Student: The target is the PTS EIIA type-4 domain-containing protein from Sulfobacillus.
Target sequence: MTGILLVSHSKQLAEGLAQLLHGVAGEDLLIETVGGMKTLGVDATMVLEGVDDLTDLGCTTILIFGDLGSAFLAAETARDLMQGSVDIRVVDAPFVEGSLAACMVLSMGSSAEEAITAAEEAYQIRKR
Starting antibody, heavy and light variable domains: VH: DVQLQESGPGLVKPSQSLSLTCTVTGYSITSDRYNNWIRQFPGNELEWMGYIDSDGDTYYNPSLKSRISITRDTSKNQFFLQLNPVTTEDTATYYCARTLTSIALFLYWGQGTLVTVSA VL: DIKMTQSPSLMSASPGEKVTMTCSASSSISSVYWYQQKPRSSPKPWIYLTSKLVSGVPARFSGSGSGTSYSLTISSMEAEDAATYYCQQGDSYPLTFGAGTKLEIK

Folding the sequences together gives this model.
Amino acid sequence: MTGILLVSHSKQLAEGLAQLLHGVAGEDLLIETVGGMKTLGVDATMVLEGVDDLTDLGCTTILIFGDLGSAFLAAETARDLMQGSVDIRVVDAPFVEGSLAACMVLSMGSSAEEAITAAEEAYQIRKR
Amino acid sequence: DVQLQESGPGLVKPSQSLSLTCTVTGYSITSDRYNNWIRQFPGNELEWMGYIDSDGDTYYNPSLKSRISITRDTSKNQFFLQLNPVTTEDTATYYCARTLTSIALFLYWGQGTLVTVSA
Amino acid sequence: DIKMTQSPSLMSASPGEKVTMTCSASSSISSVYWYQQKPRSSPKPWIYLTSKLVSGVPARFSGSGSGTSYSLTISSMEAEDAATYYCQQGDSYPLTFGAGTKLEIK
Repeated sequence: MTGILLVSHSKQLAEGLAQLLHGVAGEDLLIETVGGMKTLGVDATMVLEGVDDLTDLGCTTILIFGDLGSAFLAAETARDLMQGSVDIRVVDAPFVEGSLAACMVLSMGSSAEEAITAAEEAYQIRKR
Repeated sequence: DVQLQESGPGLVKPSQSLSLTCTVTGYSITSDRYNNWIRQFPGNELEWMGYIDSDGDTYYNPSLKSRISITRDTSKNQFFLQLNPVTTEDTATYYCARTLTSIALFLYWGQGTLVTVSA
Repeated sequence: DIKMTQSPSLMSASPGEKVTMTCSASSSISSVYWYQQKPRSSPKPWIYLTSKLVSGVPARFSGSGSGTSYSLTISSMEAEDAATYYCQQGDSYPLTFGAGTKLEIK
């Protein structure tokens, strides 16, 4: 089972995105969020907690999306600390457009690899 | 690995205060999850008592609101239950448990501690 | 408060039998959670979001339902499945549990 982990400096931003993804791509998608509450920021420990939660829920592959470059650093650090014990994919994609593209692909029953490709391609798509 | 462990007195007299500690390892209680107290009565009924969140904000079961206080010590990674005053009807096994923010599943539970309220 | 009602309160099954237990909510909910509890142990998360199995739960378990009516099914009873099962709603606070269905092996 593939899970989504949204990593943001702001927990509220990640939760708002999770609501959008569920509303557009389906309520049965497993999406977890990590981020700062009153104090903004995210670190590798917070990401590891989200990874552990998804793993205990039965995920074997976890796609991680980050809002800013330091969120990617925290996610990459968490992945490296796991040393391959879980299939963790830090997806180099726009936070909103990329995660939406991935969730749409997953909701259709497609593979995690197809979801990653769709998410990465979102960098090429302009709003105008 | 995530672990929660309850500790505190197993015997409390009526009209006194029940105080329990949950000691957490494997995650920070300041993370963006909810830290809960749940009790199980001798007839096996489960009751959610309340939570404390990452910001230290609390939410309590209305049935307990006048008697319950949940607090924390972030430096020790512990959170606490206080129930005051107690009666014999508060005799139960008390659990600390963690929910996720995205789903209301109690994913991690402590082992539980029996508290008997008896004269 | 949303009241969760489980039925039956007690049931028995022989090895290999199909087991179905039910959980009803006093008002419509979006999903249900299930816990397994054995004597002298804490409840264990078992099924979440109505139908998804927690890691390590045997594939013979399934969950279904919608609205106010939900069920847990064991396709083929095994001795290790003897336990009490609780349902829980997560739609509104206070979060509430059913009274449990105790499942015994014959």
All structures and effects discussed here are computed by a structure prediction model, not measured, and real binding may differ. What is the expected binding outcome of light p.Tyr48Trp?

Tutor: Numbering runs sequentially along each chain. Light Tyr48, a framework residue, packs against target Leu30 and Leu57 and hydrogen-bonds to the backbone of Leu57. Binding is probably much diminished, so Tyr48 stays. The model finds no reliable placement for Trp48, so there are no new contacts to read. Trp is bulkier and lacks Tyr's hydroxyl, which may be why it fails here.

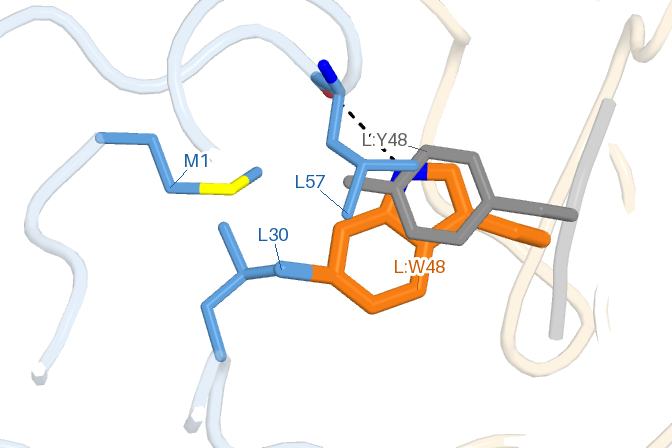
Light p.Tyr48Trp, with the old side chain in gray, the new one in orange and target residues Met1, Leu30 and Leu57 in blue. Here and below, any dashes link polar atoms that lie close in one sampled model; the discussion ignores those that don't recur across predictions.

Student: Now a mutant with four CDR-H3 substitutions: heavy p.Leu100Val, p.Thr101Ala, p.Ile103Leu and p.Leu105Pro. Does it raise, lower or preserve binding?

Tutor: Leu100 packs on target Glu32, Asp53 and Leu57. Thr101 packs on and hydrogen-bonds to Lys11, Ile103 packs on Leu57, and Leu105 only grazes Leu57. The mutant is predicted to lower binding by a wide margin, and the working design is unchanged. None of the four new residues is placed with confidence. Ala101 cannot make Thr's side-chain hydrogen bond, which may contribute, but the four changes cannot be told apart.

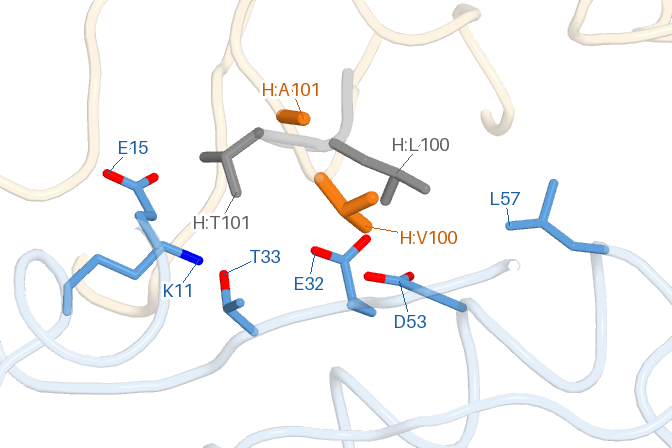
Heavy p.Leu100Val and p.Thr101Ala laid onto the earlier design's pose, near target Lys11, Glu32, Asp53 and Leu57.

Student: Suppose heavy p.Ile103Ala were present on its own. Would this binder become a poorer binder of the target?

Tutor: Ile103, in CDR-H3, packs on target Leu57. Yes, a poorer one is expected, and Ile103 stays. Ala103 makes no lasting contact with the target. The likely reason is its small side chain, which offers much less greasy surface to Leu57.

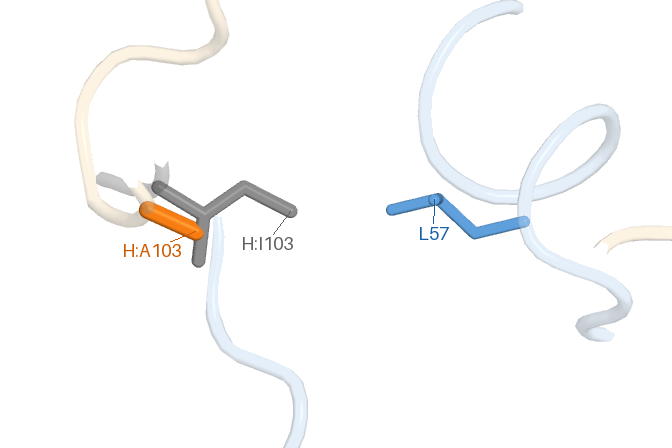
Heavy p.Ile103Ala beside target Leu57.

Student: What is the expected binding outcome of heavy p.Leu100Phe?

Tutor: Leu100 sits in CDR-H3 against target Glu32, Asp53 and Leu57. Binding is probably diminished, so Leu100 stays. Phe100 packs on the same three residues, but its neighbours lose contacts: heavy Arg33 gives up its salt bridge with Glu32 and its hydrogen bond to the backbone of Thr33, and Ile103 no longer packs on Leu57. The larger aromatic ring may crowd them.

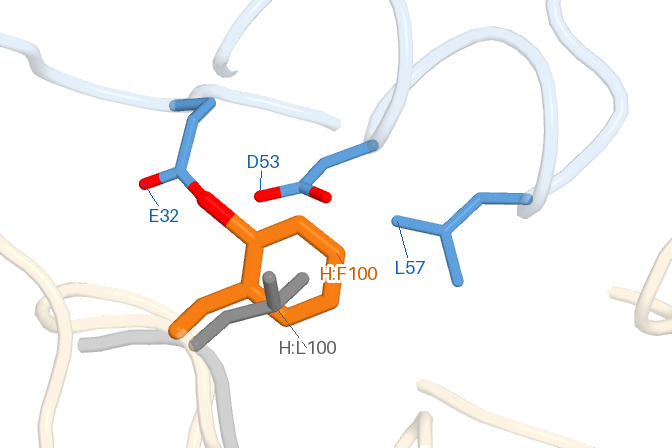
Heavy p.Leu100Phe against target Glu32, Asp53 and Leu57.

Student: Does heavy p.Ser102Leu raise, lower or preserve binding?

Tutor: Ser102, in CDR-H3, hydrogen-bonds to target Glu32 and to the backbone of Ile31. The substitution is predicted to roughly preserve binding, and the working design keeps Ser102. Leu102 packs on Ala18 and His22 instead. Elsewhere, heavy Asp55 gains a salt bridge with Lys11 and Thr101 packs on Glu15, while Ile103 leaves Leu57. Greasy packing may simply offset the lost polar contacts.

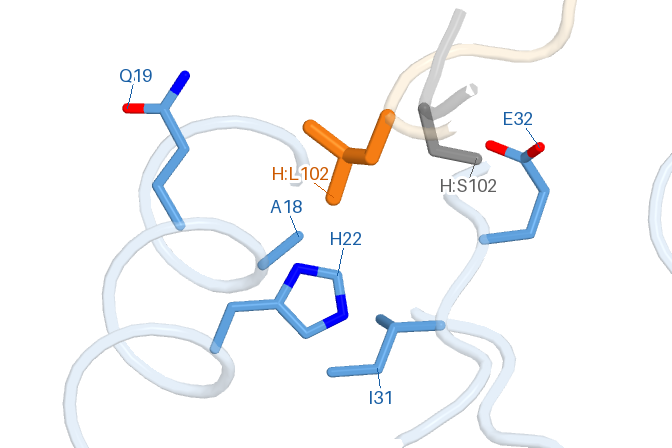
Heavy p.Ser102Leu near target Ala18, His22, Ile31 and Glu32.

Student: Suppose heavy p.Asp32Trp, p.Arg33Asp, p.Asp55Thr and p.Tyr108Trp were present together. Would this become a poorer binder?

Tutor: In CDR-H1, Asp32 packs on target Lys11 and Met37, forms a salt bridge with Lys11 and hydrogen-bonds to the backbone of Gly35. Arg33 bridges Glu32 and Asp53 and reaches the backbone of Thr33, despite lying close to the like-charged Lys11. Asp55, in CDR-H2, contacts Lys38, and Tyr108, in CDR-H3, hydrogen-bonds to Asp53 and Asp56. Yes, a far poorer one is predicted, and none of the four is kept. No new contact can be trusted. Putting Asp33 near two target acids is a plausible problem, though the mutant does not isolate it.

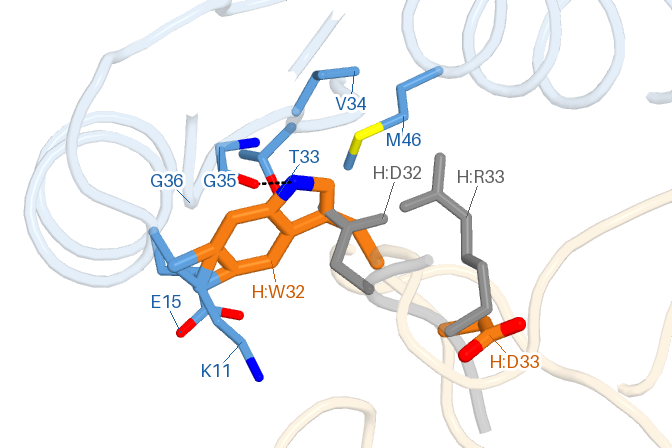
Heavy p.Asp32Trp and p.Arg33Asp near target Lys11, Thr33, Val34 and Gly35.

Student: What is the expected binding outcome of heavy p.Tyr27Val?

Tutor: Tyr27, in CDR-H1, packs on target Glu49. Binding is probably about unchanged, and Tyr27 stays. Val27 also packs on Glu49. Heavy Arg98 switches its salt bridge from Asp53 to Glu49, while Arg33 loses the backbone of Thr33 and Ser102 that of Ile31. The ring seems dispensable for this one contact.

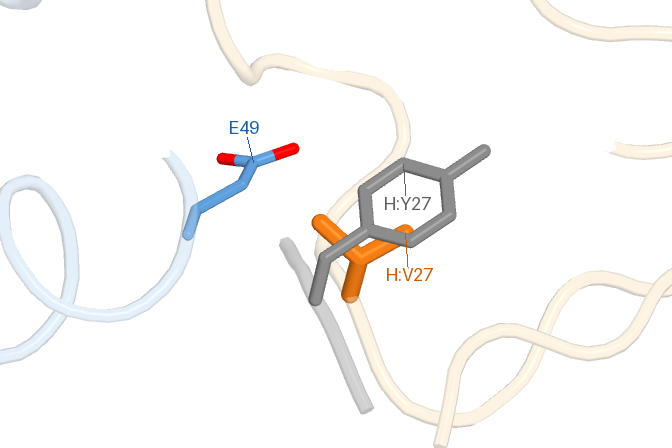
Heavy p.Tyr27Val beside target Glu49.

Student: Does heavy p.Asp32Asn raise, lower or preserve binding?

Tutor: This is the Asp32 that pairs with target Lys11, packs on Met37 and reaches the backbone of Gly35. The substitution is predicted to raise binding, so Asn32 joins the working design. It still packs on Lys11, adds Val34, and hydrogen-bonds to both the side chain and backbone of Thr33. Heavy Thr101 gains a backbone hydrogen bond to Glu32, and light Leu49 and Lys52 pack on Asp28 and Met1. Ser102 loses Glu32, and Ile103 loses its packing on Leu57. A neutral amide may suit this spot better than a negative charge, with acidic Glu32 nearby.

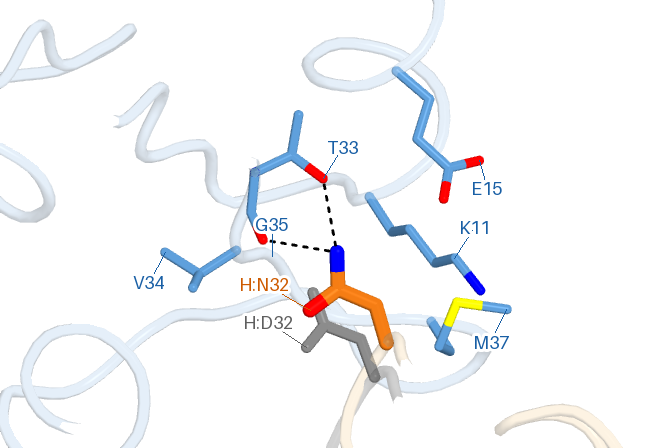
Heavy p.Asp32Asn near target Lys11, Thr33, Val34, Gly35 and Met37.

Student: Suppose heavy p.Thr101Ser were added. Would this binder become a poorer one?

Tutor: In the working design, Thr101 makes a backbone hydrogen bond to target Glu32 and side-chain hydrogen bonds to Glu32 and Thr33. No, a better one is expected, and Ser101 is carried forward. It keeps those bonds and adds one to the backbone of Thr33. Nearby, Ser54 packs on Met37, Asp55 bonds to the backbone of Lys38, and the backbone of Ser102 bonds to Glu32; light Leu49 lets go of Asp28. Ser keeps the hydroxyl in a smaller side chain, which may allow a closer fit.

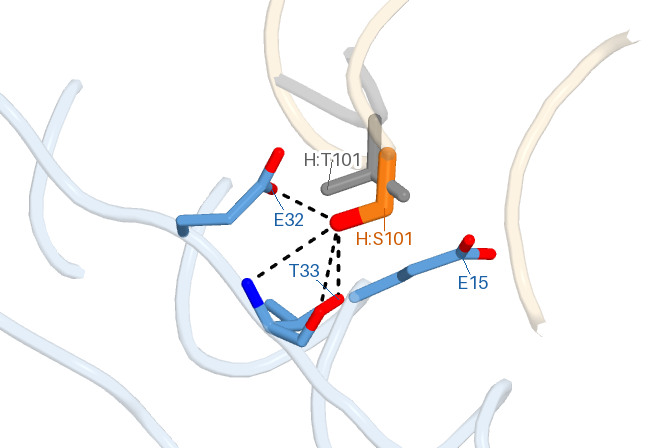
Heavy p.Thr101Ser near target Glu15, Glu32 and Thr33.

Student: What is the expected binding outcome of combining heavy p.Tyr27Glu and p.Ser102Asn with light p.Ser30Thr and p.Leu53Phe?

Tutor: Heavy Tyr27 packs on target Glu49, and Ser102 hydrogen-bonds to Glu32 and the backbone of Ile31. Light Ser30, in CDR-L1, packs on Glu27, while light Leu53, in CDR-L2, only brushes Leu57. Binding is probably much diminished, and all four are dropped. The model places none of the new residues reliably. Glu27 on the heavy chain would face the like-charged target Glu49, a possible factor, but the blame cannot be divided.

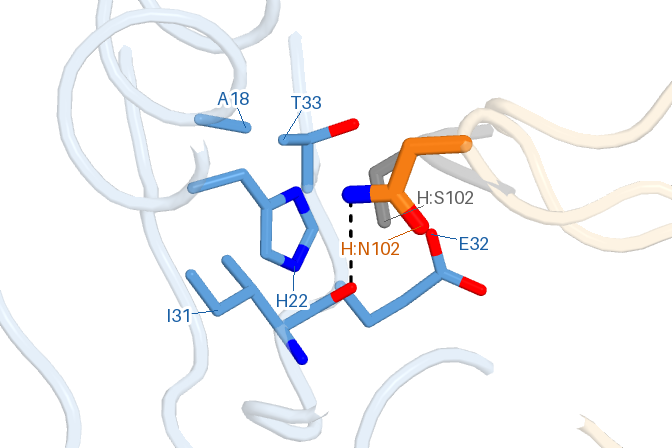
Heavy p.Ser102Asn near target Ala18, His22, Ile31, Glu32 and Thr33.

Student: Does heavy p.Ser102Thr raise, lower or preserve binding?

Tutor: Ser102 bonds to target Glu32 through both backbone and side chain, and to the backbone of Ile31. The substitution is predicted to raise binding, so Thr102 enters the working design. Thr102 keeps every one of those bonds. Elsewhere contacts are only lost: Arg33 packing on Glu32, Ser54 packing on Met37, and the bond from Asp55 to the backbone of Lys38. The contacts therefore do not explain the gain.

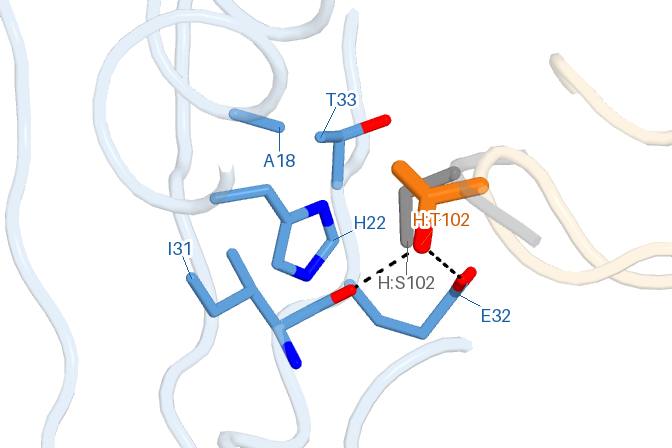
Heavy p.Ser102Thr near target Ala18, His22, Ile31, Glu32 and Thr33.

Student: Suppose that residue became Leu, as heavy p.Thr102Leu. Would this be a poorer binder?

Tutor: Thr102 holds the same bonds to target Glu32 and Ile31. No, about as good as before is the prediction, and Thr102 stays. Leu102 packs on Glu15, Ala18, Ile31 and Thr33, and Arg33 again packs on Glu32. As with Ser102, greasy packing appears to make up for the lost hydrogen bonds.

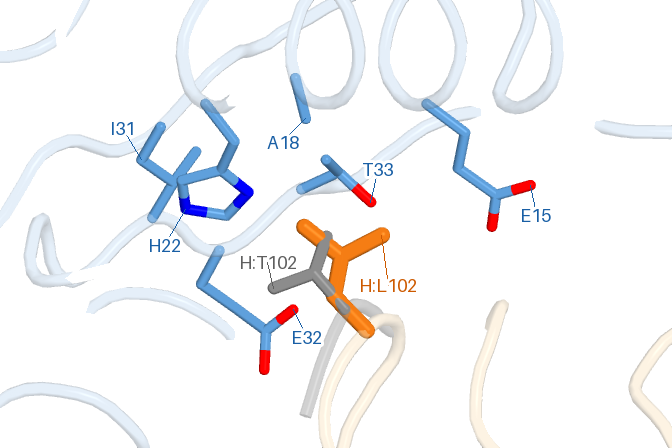
Heavy p.Thr102Leu near target Glu15, Ala18, Ile31, Glu32 and Thr33.

Student: What is the expected binding outcome of heavy p.Ile103Leu alone?

Tutor: In the working design Ile103 touches target Leu30, Glu32 and Leu57 only lightly. Binding is probably about unchanged, and Ile103 stays. Leu103 makes the same light contacts, and Ser54 packs on Met37 again. The two side chains are similar in size and greasiness, which fits.

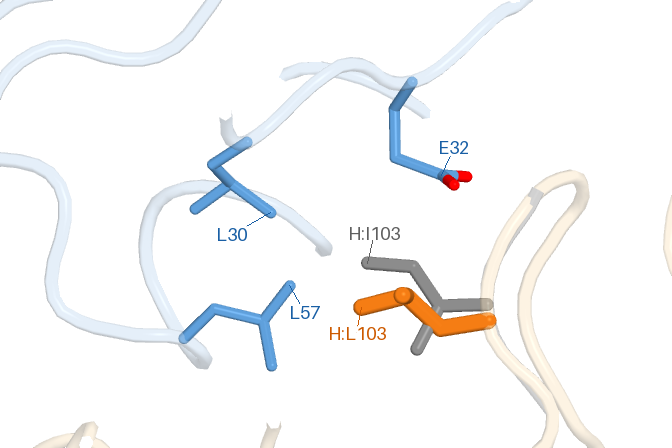
Heavy p.Ile103Leu near target Leu30, Glu32 and Leu57.

Student: Does a mutant joining heavy p.Tyr34Pro, p.Asn35Tyr, p.Tyr59Glu and p.Ile103Leu raise, lower or preserve binding?

Tutor: Tyr34, in CDR-H1, grazes target Glu15, and Ile103 has its light contacts. Asn35, also in CDR-H1, and Tyr59, in CDR-H2, have no steady ones. The mutant is predicted to raise binding, and all four substitutions are carried forward. Pro34 and Glu59 touch nothing steadily, Tyr35 brushes Glu49, and Leu103 matches Ile103. Heavy Tyr27 now packs on Thr45 and Leu48, though Ser28 loses its backbone bond to Glu49 and Asp1 sits near like-charged Asp52. The extra Tyr27 packing may help, but which substitution brings it is unknown.

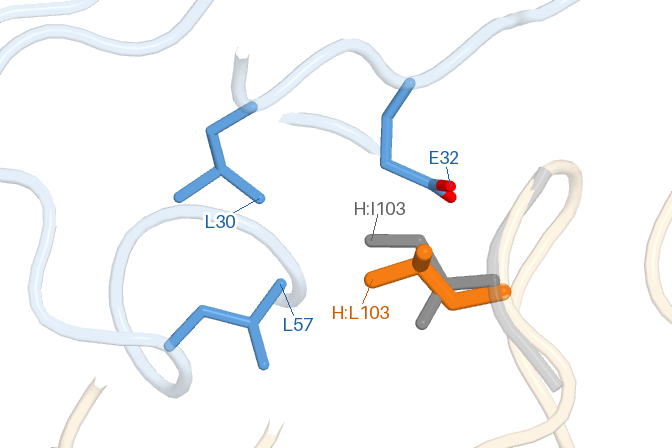
Heavy p.Ile103Leu, from the four-substitution mutant, near target Leu30, Glu32 and Leu57.

Student: Suppose heavy p.Asn32Tyr, p.Tyr35Ser, p.Ser101Gly and p.Leu107Trp were present. Would this become a poorer binder?

Tutor: Asn32 packs on target Lys11 and Val34 and bonds to Thr33. Tyr35 brushes Glu49, Ser101 bonds to Glu32 and Thr33, and Leu107, in CDR-H3, packs on Asp53 and Asp56. Yes, a far poorer one is expected, and the working design stands. No replacement is placed reliably. Gly101 has no side chain to hydrogen-bond with, a likely cost, but the four effects cannot be separated.

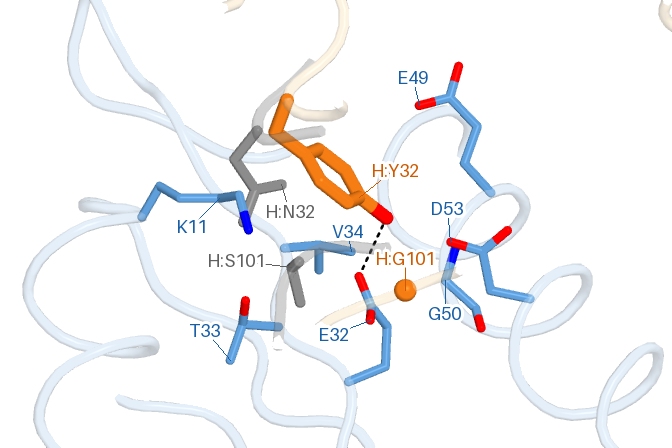
Heavy p.Asn32Tyr and p.Ser101Gly near target Lys11, Glu32, Thr33 and Val34.

Student: Which design is best overall, and what does this target want from a binder?

Tutor: The best is the working design with heavy Asn32, Pro34, Tyr35, Glu59, Ser101, Thr102 and Leu103, predicted to bind far better than the start.
Final design, heavy and light variable domains: VH: DVQLQESGPGLVKPSQSLSLTCTVTGYSITSNRPYNWIRQFPGNELEWMGYIDSDGDTEYNPSLKSRISITRDTSKNQFFLQLNPVTTEDTATYYCARTLSTLALFLYWGQGTLVTVSA VL: DIKMTQSPSLMSASPGEKVTMTCSASSSISSVYWYQQKPRSSPKPWIYLTSKLVSGVPARFSGSGSGTSYSLTISSMEAEDAATYYCQQGDSYPLTFGAGTKLEIK

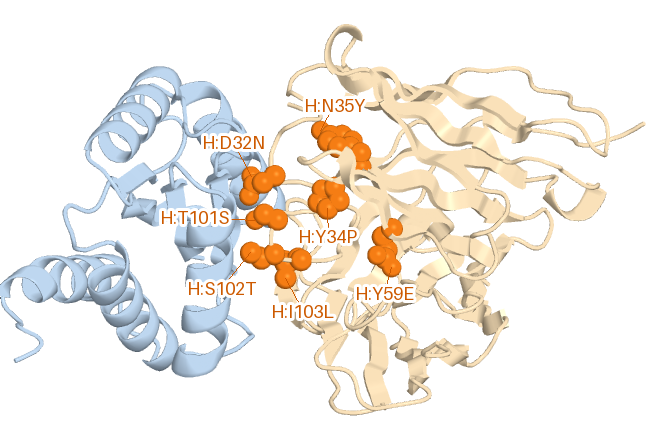
The whole final complex, with the target in pale blue, the binder in pale orange and the side chains that differ from the start as orange spheres.

Tutor: The predictions favor a heavy chain that answers the target's acids. Arg33 and Arg98 form salt bridges with target Glu32, Glu49 and Asp53, so positive side chains look apt there, though neither was tested alone. At 32, neutral Asn is favored over Asp. At 101, a small hydroxyl residue is favored, Ser over Thr; Ala and Gly appear only in failed combinations. Position 102 is more tolerant: Thr is favored over Ser, and Leu roughly holds level with whichever it replaces.

Near target Leu57, medium-sized greasy side chains suit best: Leu at 100 rather than Phe, and Ile or Leu at 103 rather than Ala. On the light chain, keep Tyr48, since Trp is strongly disfavored. Lys52 and Ser55, which contact Asp28 and Asp56, went untested. Avoid bulkier aromatics at heavy 100 and light 48, and be wary of new acids facing the target's own, though that last caution rests only on combined substitutions.